# Shaping a nanobody against holo-[acyl-carrier-protein] synthase

The target is a bacterial holo-[acyl-carrier-protein] synthase, the enzyme that attaches a phosphopantetheine arm to acyl carrier protein. The site is a mostly helical surface with adjoining loops, and the binder is a 117-residue nanobody, numbered sequentially rather than by an antibody scheme. All structures and effects on binding here are computed estimates, not measurements.

Target sequence: MIILNNFYPGVDIVDVDRIKSSIEKYQDKFLSKVFNKEEQDYCNSKSNPFIHFSGKFAAKEAVMKAVYSSKKLNSISFKDISIINDKNGVPIVFINGNSEKSINISISHTNDQAIAFAILKEK

Starting binder: QLQLVESGGGLVQAGGSLRLSCTASGSARWMGWFRQGPGKEREFVASIRLSDGTTYYVDSVKGRFTISRDNAKNTLYLQMNSLKSEDTAVYYCAASNGATIFVNPHWGKGTRVTVSS

The predicted pose of the binder on its target:
Amino acid sequence: MIILNNFYPGVDIVDVDRIKSSIEKYQDKFLSKVFNKEEQDYCNSKSNPFIHFSGKFAAKEAVMKAVYSSKKLNSISFKDISIINDKNGVPIVFINGNSEKSINISISHTNDQAIAFAILKEK
Amino acid sequence: QLQLVESGGGLVQAGGSLRLSCTASGSARWMGWFRQGPGKEREFVASIRLSDGTTYYVDSVKGRFTISRDNAKNTLYLQMNSLKSEDTAVYYCAASNGATIFVNPHWGKGTRVTVSS
């Protein structure tokens, strides 16, 4: 069915140990390059913050892949994307500080890996 | 080299309160509390950034526990109110010079808290 031509998926899988190692090695440089203050505050309030950092990292990668698949010529980077949880814990995508309603995401994890799926709906 | 000495643990009835103390022999960027319950992994409880007093709490203790510091005594406190049986654990003081309390923390020897019903 042609109805699915307006949907552009992105998916990413991240090893939690990779993100943990990056934080331990590069510390504030890595954290500030990839995550804003609100994202860091959220993750640092969790019992295992590395899992949650990994989930947000995977989500940003998934969003970038979905945007690329839509054939948009403008690239986006980690600093342009924020993954903010609402009161129910649902992750919401923000691009340059604005809620991006055309992109929905879902994040899942184990102790060892995080996966995120993004879908961009083009009007 | 950094020495952390906890005190204030003990036996308390559910609904009661305890205050834990941790004296540090030096400085750190972050100080905090972790706990290890019977048969469980050590888990984060609370942290404070010593430069500006920014605090983090795990959700299960928000509103019941308060972390604070006496800069003059180089002493960290954890005020634990409305204690529950699931709060039973060995409580560890921690300190880190990293970007977060989770980066290469130094540990105290721990103080036992037992909450009886």

The target's helices present hydrophobic I23, L31, P49, F50 and F53 alongside polar or charged E24, D28, K37, D41, N44 and S45. Its loops add Q27, K46 and S47.

At the start, binder R29 and D59 form salt bridges with target D28 and K46, respectively. Binder Y56 and A99 hydrogen-bond to target D41 and Q27. Binder F44 and V58 rest against target S47, and binder F102 covers target P49 and F50. Each trial modifies the working design, meaning the best design so far.

## The third binding loop

Trial 1 changes G to Y at position 98, and binding is predicted to drop sharply. The glycine only grazes target Q27, while the tyrosine variant has no reliable placement on the target. The ring may disturb the loop, but the cause is uncertain. Glycine stays.

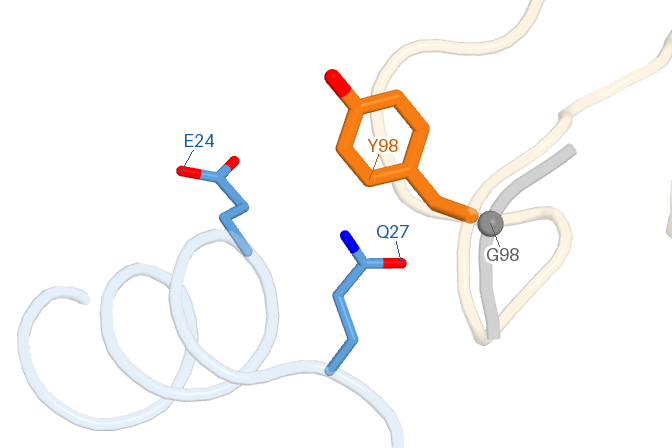
G to Y at position 98 is shown near target E24 and Q27, with the old side chain gray, the new one orange and target residues blue. Dashes in these pictures mark polar contacts in a single prediction; only those that persist from model to model count as bonds in the text.

For trial 2, T to L at position 100, the predicted outcome is a gain of affinity. Threonine hardly reaches target L31 and N44, whereas leucine settles against target I23 and L31. A longer, nonpolar side chain probably buries this hydrophobic surface better. L100 enters the working design.

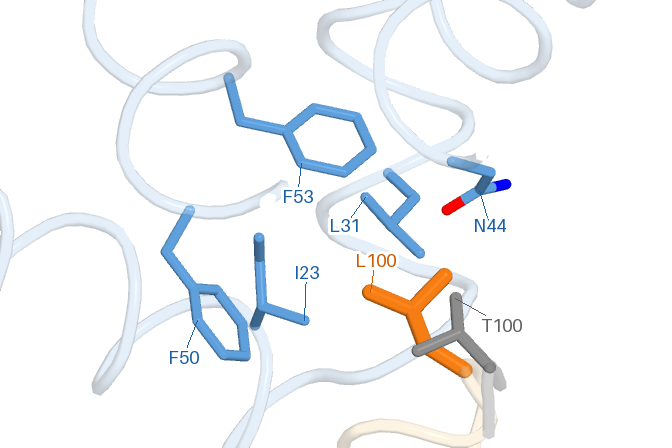
T to L at position 100 is shown with target I23, L31, N44, F50 and F53.

## Polar contacts at target D41, Q27 and D28

Trial 3 makes Y to D at position 56, and predicted binding deteriorates greatly versus the working design. Tyrosine hydrogen-bonds to target D41 and lies against both D41 and N44. The variant cannot be placed with confidence, plausibly because aspartate removes the ring and sets one negative charge near another. Y56 stays.

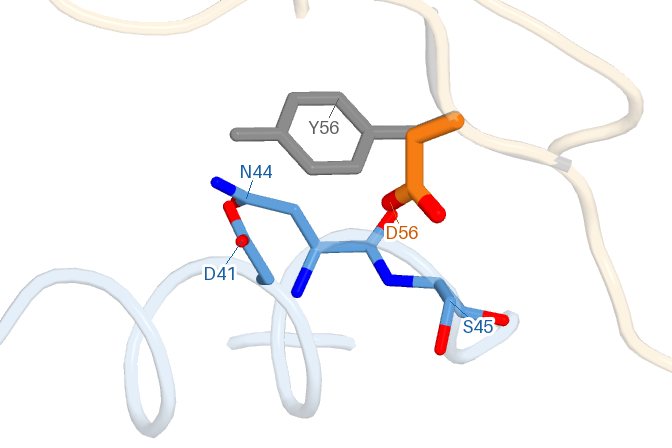
Y to D at position 56 is overlaid on the earlier design's pose, beside target D41, N44 and S45.

The trial 4 variant, G to H at position 98, is expected to bind far more loosely than the working design. Glycine's faint contact with target Q27 again gives way to an uncertain complex, so no contact explains the loss. The mutation is dropped.

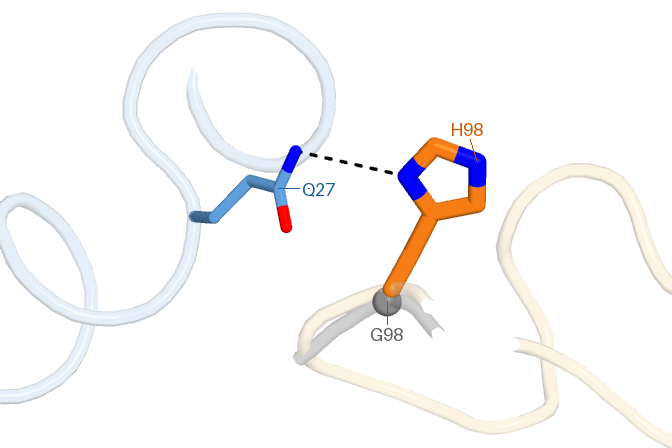
G to H at position 98 is shown beside target Q27.

In trial 5, given Y to R at position 56, modelled binding falls steeply. Arginine might in principle pair with target D41, yet no dependable arrangement replaces tyrosine's contacts with D41 and N44. Opposite charge alone apparently cannot substitute for the ring's fit, and tyrosine remains.

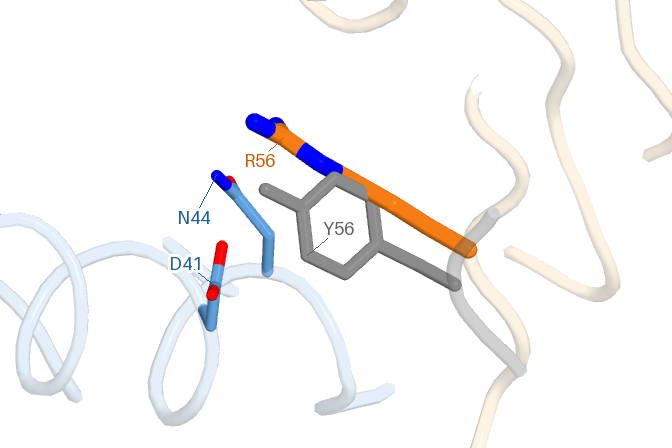
Y to R at position 56 is shown with target D41 and N44.

For trial 6, R to G at position 29, the prediction is a large loss of affinity. The salt bridge to target D28 disappears, glycine makes no lasting contact, and binder L100 slips off target I23. The arginine, which is retained, may therefore help seat the neighbouring hydrophobic contact.

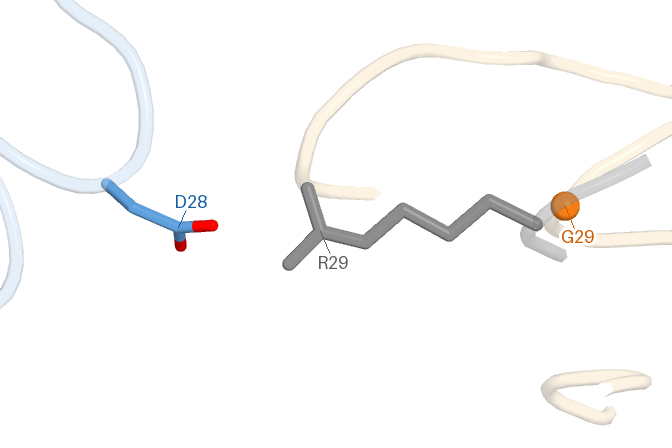
R to G at position 29 is shown beside target D28.

## The surface around target I23 and L31

Trial 7 combines I to L at position 101 with V to I at position 103, and predicted binding improves over the working design. Position 101 has no consistent target contact either way. Valine only skims target I23 and Q27, but isoleucine presses against I23, E24 and F50.

Binder L100 also reaches target F53, while binder R49 comes near target K37, a potentially repulsive pairing. Added nonpolar contact is a plausible source of the gain, though the two mutations cannot be separated. Both are carried forward.

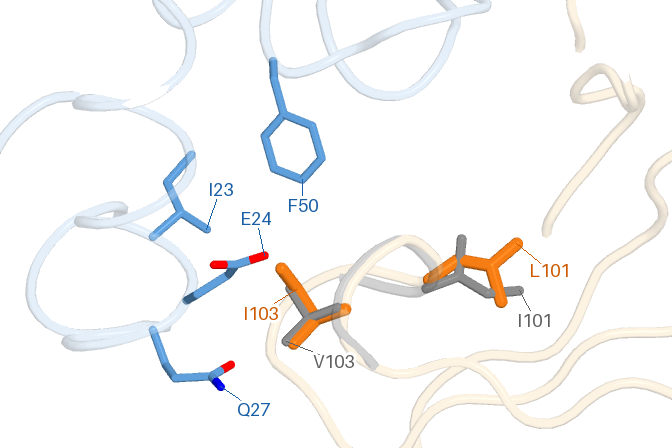
I to L at position 101 and V to I at position 103 are shown with target I23, E24, Q27 and F50.

The trial 8 variant, D to G at position 52 plus L to T at position 100, is expected to bind much more loosely. Position 52 has no stable target contact before or after. Leucine by now engages target I23, L31, F50 and F53, whereas threonine merely brushes L31 and N44. Binder A99 and I103 also lose their packing against target D28 and E24, respectively. Trial 2 implicates the threonine, although the glycine may contribute. Neither is kept.

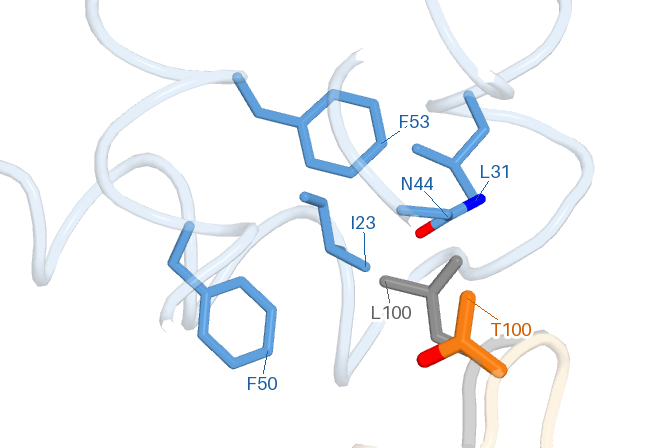
L to T at position 100 is shown with target I23, L31, N44, F50 and F53.

In trial 9, given A to T at position 99, computed binding drops sharply. Alanine sits against target Q27 and D28, with a backbone hydrogen bond to Q27. Threonine contacts Q27 and L31 and hydrogen-bonds to D28 instead, while binder L100 loses target I23 and F50. The branched side chain seems to gain contacts at its neighbour's expense, and A99 stays.

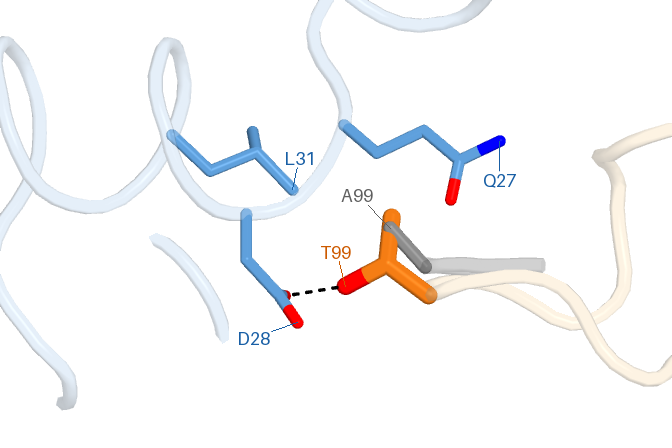
A to T at position 99 is shown with target Q27, D28 and L31.

## Around target N44

For trial 10, Y to H at position 56, the predicted outcome is a loss of affinity. Histidine preserves the hydrogen bond to target D41 and the packing against D41 and N44, which may explain why it costs less than aspartate or arginine. However, binder L100 loses target I23 and F53, suggesting that the smaller ring shifts how the binder sits. Y56 is retained.

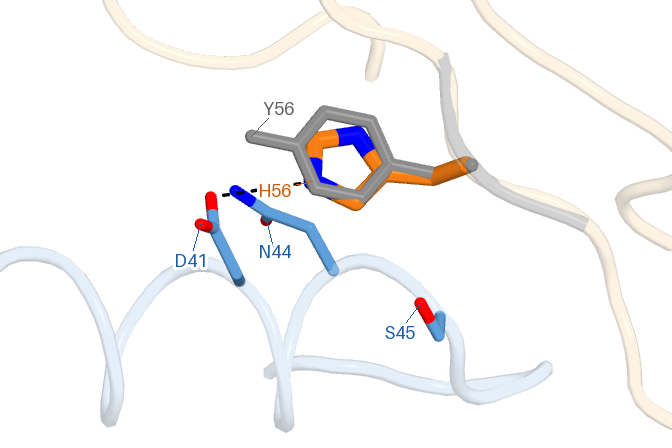
Y to H at position 56 is shown with target D41, N44 and S45.

Trial 11 makes L to Q at position 100, and predicted binding deteriorates versus the working design. Glutamine leaves the hydrophobic patch for target N44. Binder E43, F44 and V58 gain contacts with target S47, but binder A99 and I103 lose target D28 and F50. The new contacts apparently do not repay the lost nonpolar burial, so leucine stays.

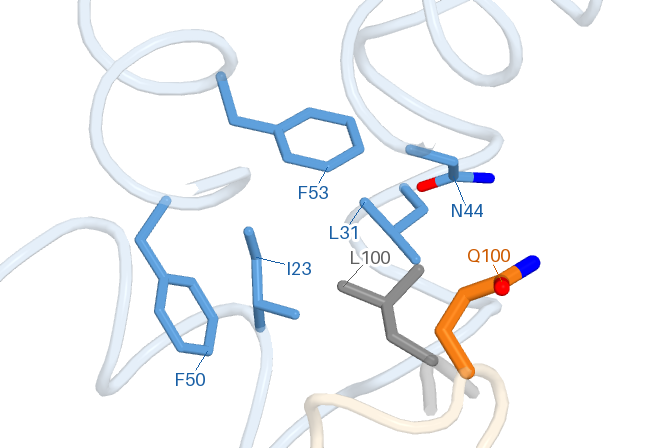
L to Q at position 100 is shown with target I23, L31, N44, F50 and F53.

The trial 12 variant, W to H at position 30 plus G to M at position 98, is expected to bind far more weakly. Histidine loses tryptophan's marginal contact with target N44, while methionine meets target Q27 more fully than glycine. Binder F102 gains target S47, but binder A99, L100 and I103 lose target D28, F53 and F50, respectively. Either mutation could be responsible, and both are discarded.

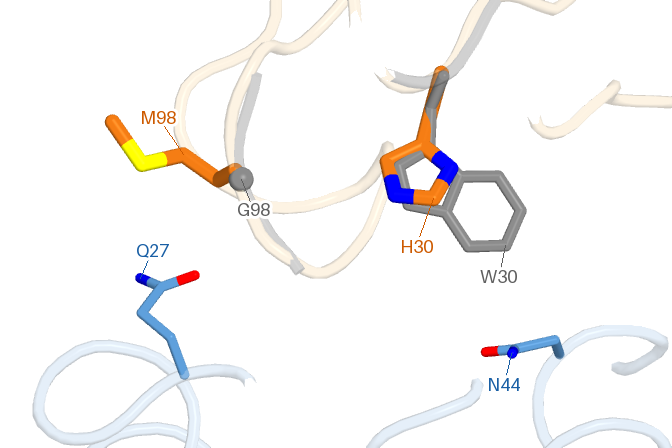
W to H at position 30 and G to M at position 98 are shown with target Q27 and N44.

## The patch at target P49 and F50 and its surroundings

In trial 13, given L to T at position 100 and F to H at position 102, modelled binding falls greatly. Histidine keeps phenylalanine's contacts with target P49 and F50. Threonine trades the hydrophobic patch for a light touch on target N44, and binder A99 loses target D28. The missing leucine probably matters, while histidine's own effect is unresolved. The working design is unchanged.

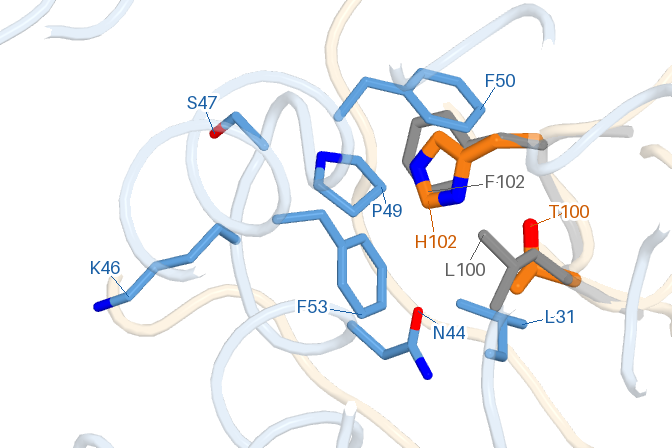
L to T at position 100 and F to H at position 102 are shown with target L31, N44, P49, F50 and F53.

For trial 14, L to D at position 100, the prediction is a large loss of affinity. Leucine's fit against target I23, L31, F50 and F53 gives way to a complex with no trustworthy geometry. Burying a charge among these nonpolar groups would presumably be costly. L100 remains.

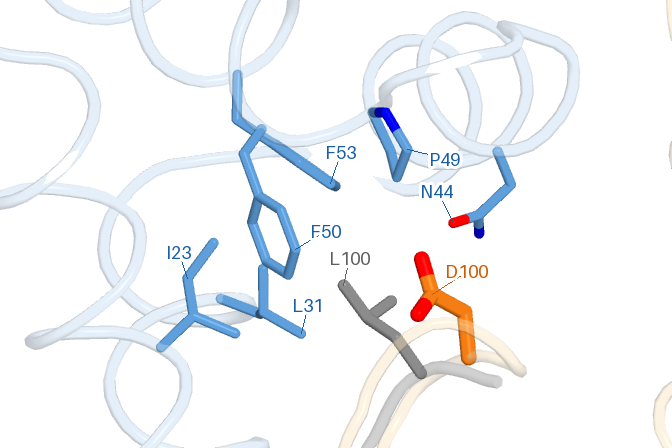
L to D at position 100 is overlaid on the earlier design's pose, among target I23, L31, N44, P49, F50 and F53.

Trial 15 makes F to W at position 102, and predicted binding improves over the working design. Both rings lie against target P49 and F50, so no new partner explains the gain. Aromatic faces pack well against proline and phenylalanine, and the larger indole may cover them more completely. W102 is carried forward.

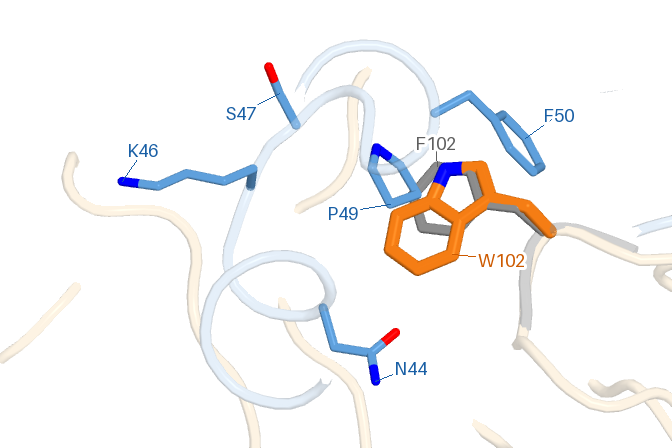
F to W at position 102 is shown with target N44, K46, S47, P49 and F50.

The trial 16 variant, G to R at position 98, is expected to bind about on par with the working design. Arginine leans on target Q27, which glycine scarcely meets. Binder W102 gains a hydrogen bond to the backbone of target S47, and binder I103 exchanges target F50 for I23. Size alone therefore cannot explain the earlier losses at position 98, although the surrounding loop has since changed. Glycine is kept.

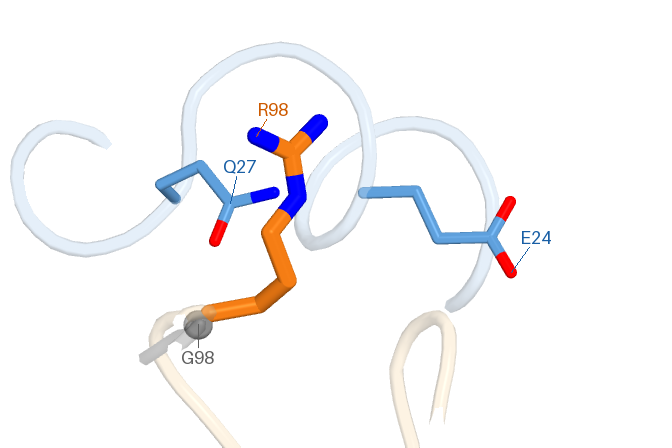
G to R at position 98 is shown with target E24 and Q27.

In trial 17, given W to E at position 102, predicted binding drops steeply. Tryptophan covers target P49 and F50, whereas the glutamate variant finds no convincing position. A flexible, charged side chain is probably a poor partner for these nonpolar rings. W102 stays.

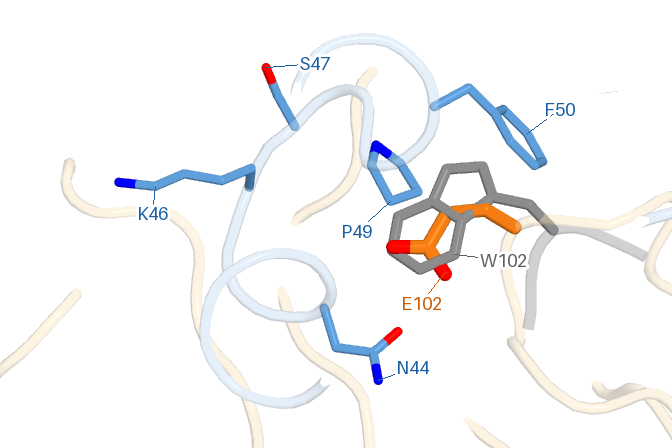
W to E at position 102 is overlaid on the earlier design's pose, near target N44, K46, S47, P49 and F50.

## The whole interface

The best design comes from trial 15 and carries L100, L101, W102 and I103. It is predicted to bind far better than the start, and its interface is modelled with confidence.

Final binder: QLQLVESGGGLVQAGGSLRLSCTASGSARWMGWFRQGPGKEREFVASIRLSDGTTYYVDSVKGRFTISRDNAKNTLYLQMNSLKSEDTAVYYCAASNGALLWINPHWGKGTRVTVSS

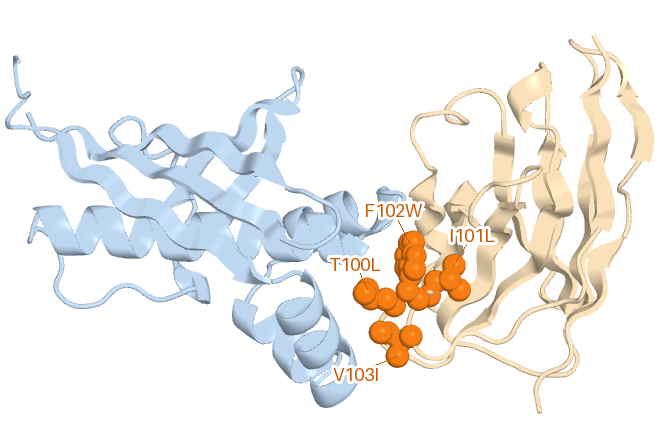
The final complex shows the target in pale blue and the binder in pale orange, with side chains that differ from the start as orange spheres.

The predictions favor a binder whose third loop covers the target's hydrophobic surface. Leucine at position 100 suits target I23, L31, F50 and F53, and a large aromatic at 102 suits target P49 and F50. Isoleucine at 103, tested only together with L101, lies against target E24 and F50.

Around this core, they favor arginine at 29 for target D28, tyrosine at 56 for target D41 and N44, and a small alanine at 99 beside target Q27. The salt bridge from binder D59 to target K46 persists but is untested. At position 98, nothing tried improves on glycine, and only arginine matches it.

The changes to avoid, by these predictions, are polar or acidic residues at 100, glutamate at 102, tyrosine or histidine at 98, threonine at 99, and loss of R29 or Y56. Any new contact should be weighed against whether it pulls binder L100 off its hydrophobic patch.